Q: One target aspartate meets an arginine, a tyrosine and an asparagine from a 71-residue minibinder. The target is an ACT domain-containing protein from Eubacteriales.

Target sequence: MQLQQISVFLENKSGRLSRVTQLLKESDIDILALCVADSNEYGILRMIVDKPAKAMEELEKAKFTVSLTQVIGVAIPDNAGGLSTVIELLAKQHISMEYIYAFTSRKIGEAIIILRVEDTQSAIDILTSHNVKLITHKEFLRE

Starting binder: SDELRARDVVVSYSARRDGNGRLYAVVVVRRRGRIIGVTIYFYLDDRFRDRDDALRYARRNAALYLELFSQ

Predicted starting complex, target first:
Amino acid sequence: MQLQQISVFLENKSGRLSRVTQLLKESDIDILALCVADSNEYGILRMIVDKPAKAMEELEKAKFTVSLTQVIGVAIPDNAGGLSTVIELLAKQHISMEYIYAFTSRKIGEAIIILRVEDTQSAIDILTSHNVKLITHKEFLRE
Amino acid sequence: SDELRARDVVVSYSARRDGNGRLYAVVVVRRRGRIIGVTIYFYLDDRFRDRDDALRYARRNAALYLELFSQ
Repeated sequence: MQLQQISVFLENKSGRLSRVTQLLKESDIDILALCVADSNEYGILRMIVDKPAKAMEELEKAKFTVSLTQVIGVAIPDNAGGLSTVIELLAKQHISMEYIYAFTSRKIGEAIIILRVEDTQSAIDILTSHNVKLITHKEFLRE
Repeated sequence: SDELRARDVVVSYSARRDGNGRLYAVVVVRRRGRIIGVTIYFYLDDRFRDRDDALRYARRNAALYLELFSQ
């Protein structure tokens, strides 16, 4: 019930984000979702892609520092209450959250979020027990 | 006032607290008024000391999003 996320660590952020996206485009790899994070020492580009193994190979060949991370995909109502409900549910159950990113779904009234938590299995169990819809990689590709 | 703009992209940023009182940073990307992305940042070890710390982090990331999406 987990998605593979690629993280690219960029010591010099300026211009390097576009180099990553261009490389993936040239390699026929679609970016399905992304987020960026800043640190004093580096930038992080996080992505869900259609071909994660190929993306890792191409990025490593290009000498980018990369890693794979397991993340949870969730479908929620596309309103202020939907995202807040997931955050509050996990917080109430004392699940430490690292980050969440979301993008608009093709379906009206639905948003898809990607969430990274410390205890992934506990988060999955909590979300499932509260009837929150988890998204598989196959379902994500059809979006 | 808590937003950055370029071309048809607006990136707003804010800080919030969860039900346990932990601070998190929020960045929302809009193009032509429509939300096209939301990112929320937490840290496992309570990295944000206070609301201003979270806001400064949110603003730095908002600037990266503005640069990325306003190309």

How do they fit together?

A: The structures and binding effects here all come from prediction, not experiment. That aspartate is target D38, met by Y57, R60 and N61 on the binder's helix. Binder strand 4 and the following loop pair backbones with target E98, I100 and A102. Each trial is compared with the working design, the best so far, which changes only after a predicted gain.

Q: What does Y24→I do on binder strand 3?

A: It is predicted to weaken binding greatly. Tyrosine only grazes target I87, yet isoleucine leaves no reliable binding arrangement. That small contact doesn't explain the loss.

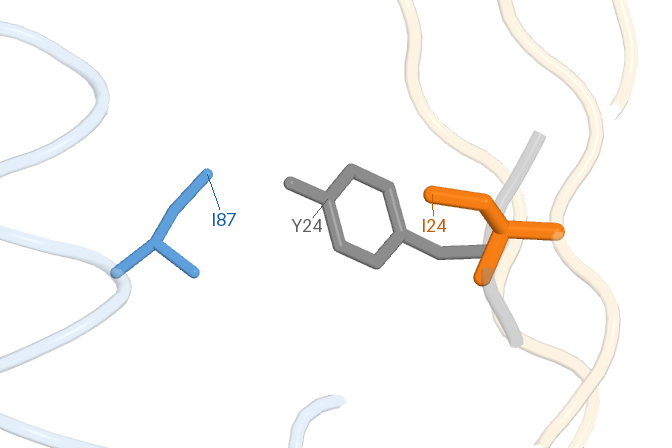
Y24→I near target I87, with the old side chain gray, the new one orange and target residues blue. Here and below, any dashes link polar atoms that lie close in one sampled model; the text goes by what most predictions agree on, which may be fewer bonds.

Q: And I36→V, on strand 4?

A: Predicted binding is about the same. The shorter valine still brushes target A102 and F103, losing only a faint contact with T104. Isoleucine stays.

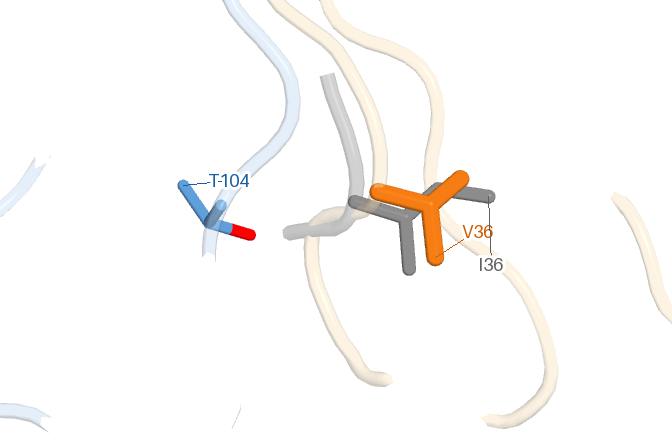
I36→V beside target T104.

Q: What about Y57→W/Y65→N in the helix?

A: The pair is expected to reduce affinity. Binder position 57 loses its hydrogen bond to the target D38 backbone. Position 65 still bonds to the target V36 backbone but stops packing against C35 and V36. Either loss could matter.

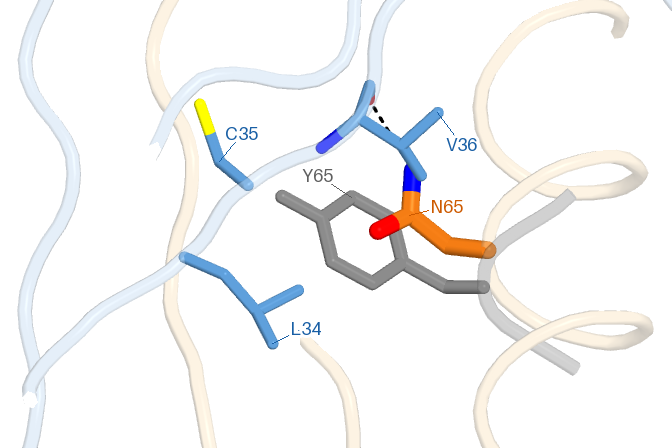
Y65→N with target L34, C35 and V36.

Q: How does Y65→W fare?

A: It brings a large predicted loss. Tryptophan covers target L34 as well as C35 and V36, but gives up tyrosine's hydrogen bond. Its larger ring may fit poorly against this strand.

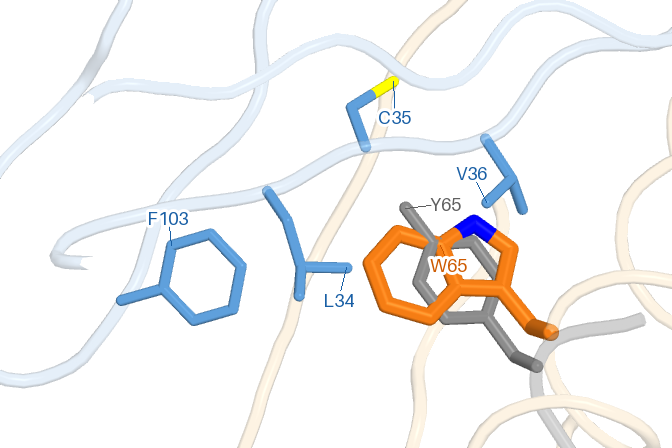
Y65→W with target L34, C35, V36 and F103.

Q: And Y65→R?

A: Predicted binding is far weaker, and the binder cannot be placed with confidence. A charged side chain probably suits the nonpolar patch at target C35 and V36 poorly.

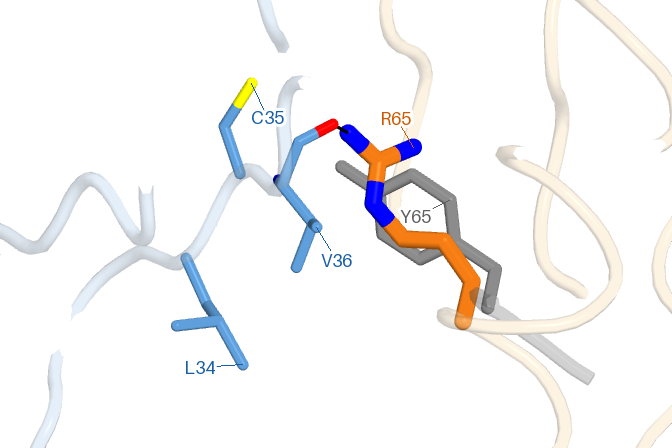
Y65→R near target L34, C35 and V36.

Q: What happens with G37→L on strand 4?

A: It is predicted to strengthen binding and joins the working design. Glycine skims target A102 and F103, whereas leucine lightly meets L34, Y101 and A102. Extra nonpolar surface may help, as may replacing flexible glycine in a strand.

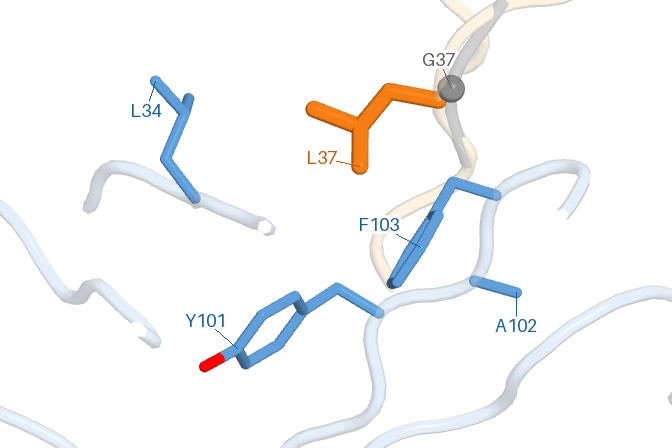
G37→L among target L34, Y101, A102 and F103.

Q: What of L64→R in the helix?

A: It is expected to hurt badly. Leucine rests against target K13, V36 and D38; arginine trades K13 for L17 and forms a salt bridge with D38. Meanwhile, binder D18, G19 and N20 lose their contacts around target E88 and A91, suggesting that accommodating arginine shifts the binder.

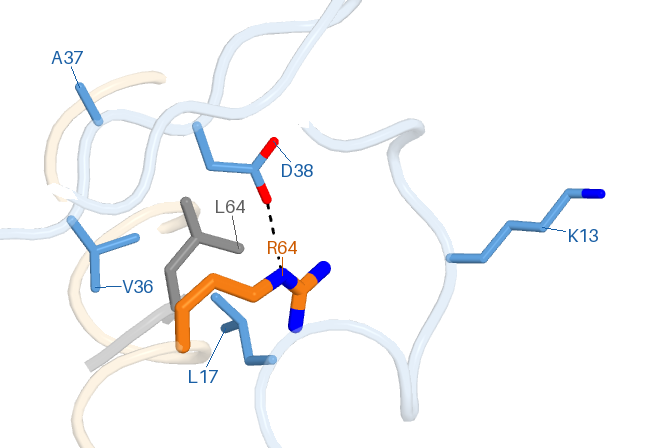
L64→R with target K13, L17, V36 and D38.

Q: And V38→L on strand 4?

A: This is a predicted loss. Both residues contact target L83 and pair backbones with A102, but binder D18 and Y24 come away from target A91 and I87. Valine branches close to the backbone, a shape that favors strands and may fit better here.

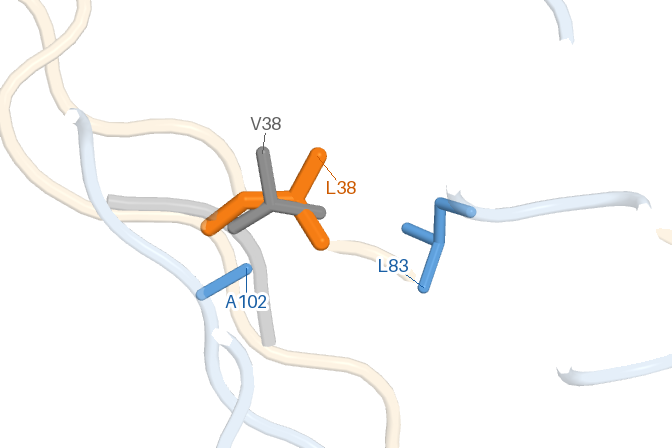
V38→L beside target L83 and A102.

Q: What does I36→L do?

A: Predicted binding is weaker. Faint contacts with target A102 and F103 persist, and the binder's helix gains contacts, but binder Y24 leaves target I87. Since valine is tolerated here, branching near the backbone may again matter.

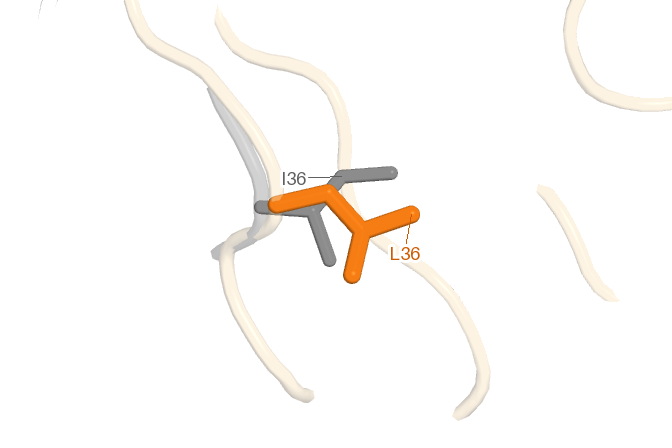
I36→L, with no target residue close enough to draw.

Q: How about F42→V, in the loop after strand 4?

A: It is expected to reduce affinity sharply. Phenylalanine lies against target M97, E98 and I100 and pairs backbones with E98. Valine keeps only glancing contacts, and binder residues 18 to 20 lose their hold too. The ring probably helps seat this end of the strand.

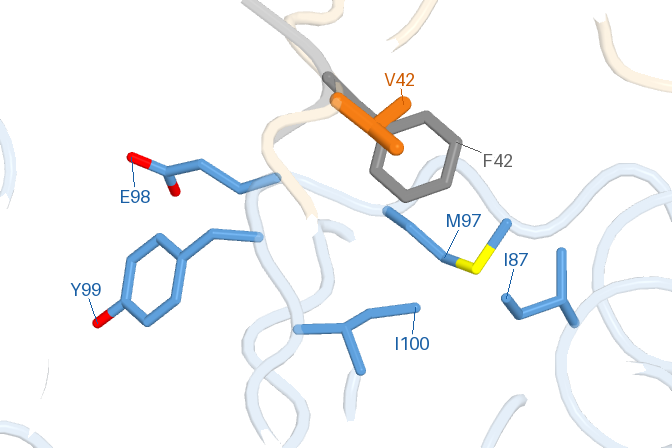
F42→V with target I87, M97, E98, Y99 and I100.

Q: And E67→D in the helix?

A: The substitution is predicted to weaken binding. Glutamate just reaches target S14 and G15, while the shorter aspartate makes no lasting contact. Binder Y57 also loses its bond to target D38. With charge unchanged, reach or aspartate's poorer fit in helices may be responsible.

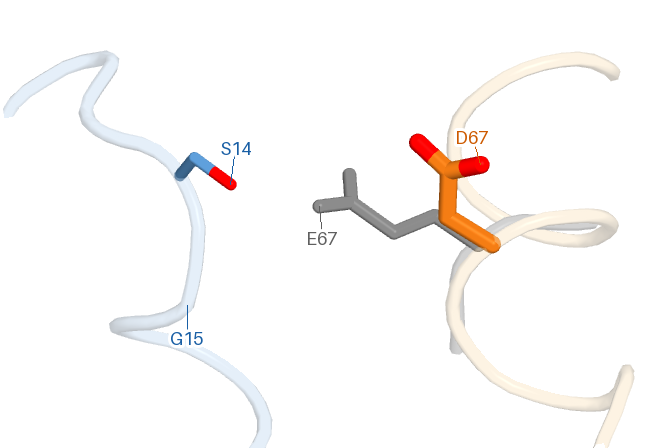
E67→D near target S14 and G15.

Q: What about L44→K in the loop?

A: It is expected to enhance affinity and is carried forward. Leucine leans on target E98, whereas lysine has no persistent partner, so contacts don't explain the gain. Longer-range attraction to that glutamate is one possibility.

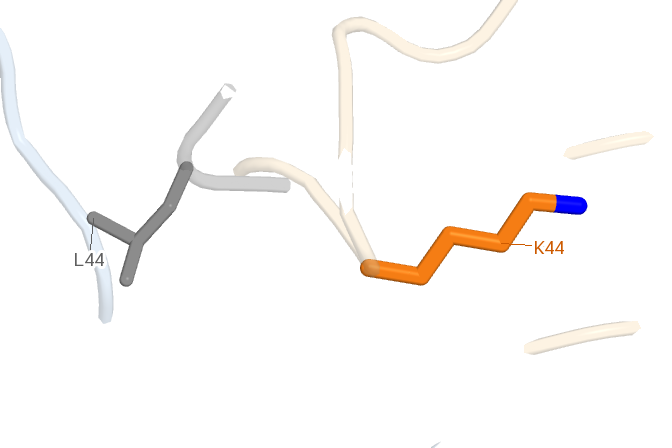
L44→K, with the old binder overlaid on the new pose and no target residue close enough to draw.

Q: And T39→V on strand 4?

A: Predicted affinity hardly moves, so threonine stays. These similarly shaped residues both sit against target C35 and Y101, suggesting that the hydroxyl adds little.

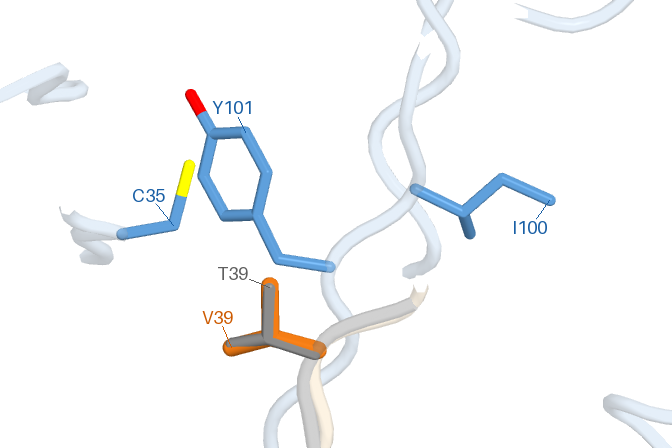
T39→V with target C35, I100 and Y101.

Q: How does F42→Y/L64→K fare?

A: Together they are expected to hurt. Tyrosine keeps the contacts with target M97 and E98 but loses I100, while lysine meets target V36 and D38 as leucine does. Binder I40 and R60 gain packing, but Y57 loses its hydrogen bond. Neither substitution can be blamed alone.

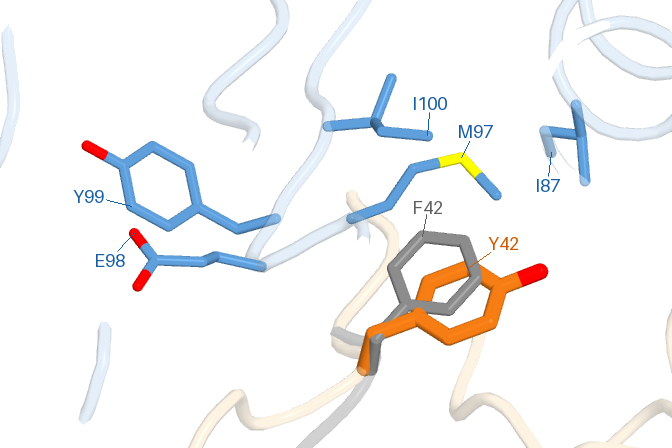
F42→Y with target I87, M97, E98, Y99 and I100.

Q: What does L68→Q do, late in the helix?

A: Predicted binding is much weaker. Leucine nestles against target L34; glutamine abandons it and only grazes target L17. A polar amide seems a poor replacement in this hydrophobic pairing.

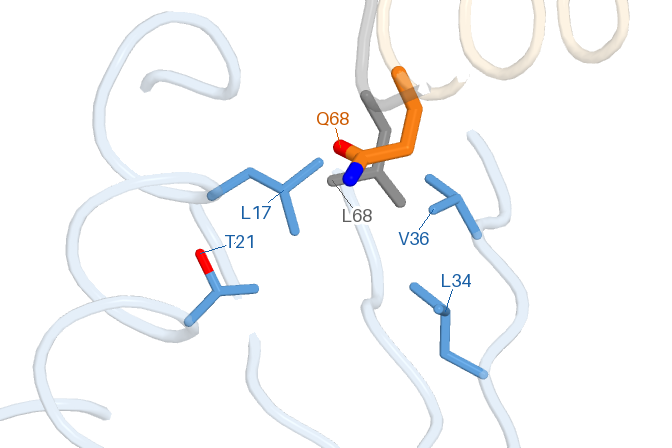
L68→Q near target L17, T21, L34 and V36.

Q: And D18→L on strand 2?

A: Predicted binding is essentially unchanged, and aspartate stays. Either residue contacts target A91. Binder F42 gains packing on target I87 while binder N20 and Y24 lose contacts, changes that may offset each other.

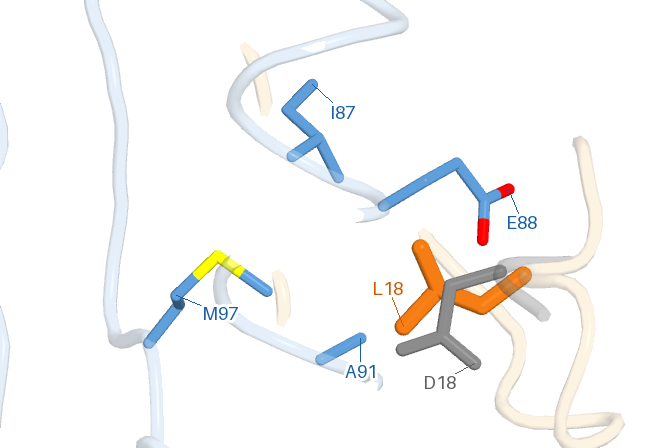
D18→L near target I87, E88, A91 and M97.

Q: What about Y41→E/Y65→L, on strand 4 and the helix?

A: The pair brings a predicted gain, and both enter the working design. Binder position 41 exchanges contacts with target V36 and A37 for a salt bridge with R46. Leucine at 65 preserves packing on target C35 and V36 without tyrosine's hydrogen bond. Binder I40 gains target I87 and I100, though binder T39 and F42 each lose some packing. Charge pairing and a compact hydrophobic fit may both contribute, but neither is isolated.

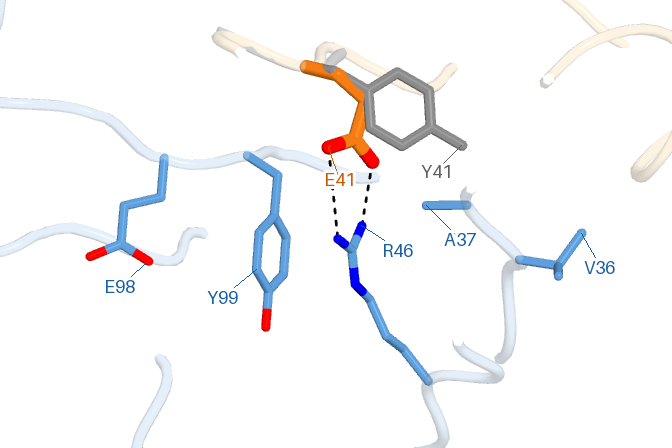
Y41→E with target V36, A37, R46, E98 and Y99.

Q: And V38→I?

A: No real change in affinity is expected, so valine stays. Isoleucine retains the packing on target L83 and the backbone bond to A102. Its contrast with leucine supports a preference for branching near the backbone.

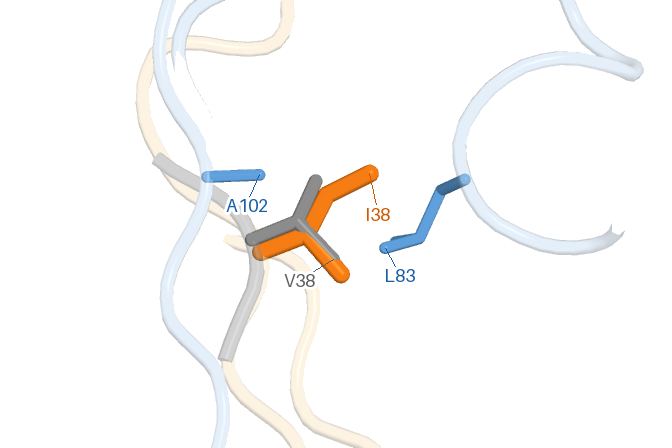
V38→I beside target L83 and A102.

Q: Which design is best overall?

A: The one carrying G37→L/Y41→E/L44→K/Y65→L. Its predicted binding is far stronger than the starting binder's, with a confidently modelled interface.

Final binder: SDELRARDVVVSYSARRDGNGRLYAVVVVRRRGRIILVTIEFYKDDRFRDRDDALRYARRNAALLLELFSQ

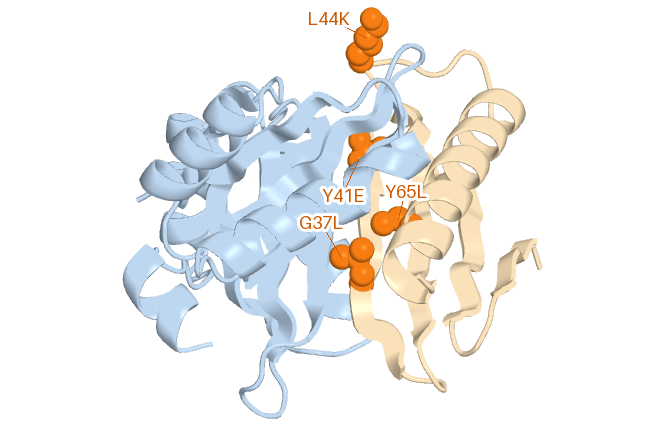
The final complex, with the target pale blue, the binder pale orange and side chains that differ from the start as orange spheres.

Q: What does this target want from a binder?

A: The predictions favor backbone pairing through binder positions 38, 40 and 42. They prefer valine or isoleucine at 38 and phenylalanine at 42, with I40 lying against target L83, I87 and I100. Nearby, they favor leucine at binder position 37, lysine at 44, and glutamate at 41 facing target R46, in combination with leucine at 65.

On the binder's helix, the favored design keeps Y57, R60 and N61 around target D38, and leucines at 64, 65 and 68 over target L34 to V36. The predictions argue against arginine at 64 or 65, tryptophan at 65, glutamine at 68, aspartate at 67, leucine at 36 or 38, and trading the rings at 24 or 42 for small branched side chains.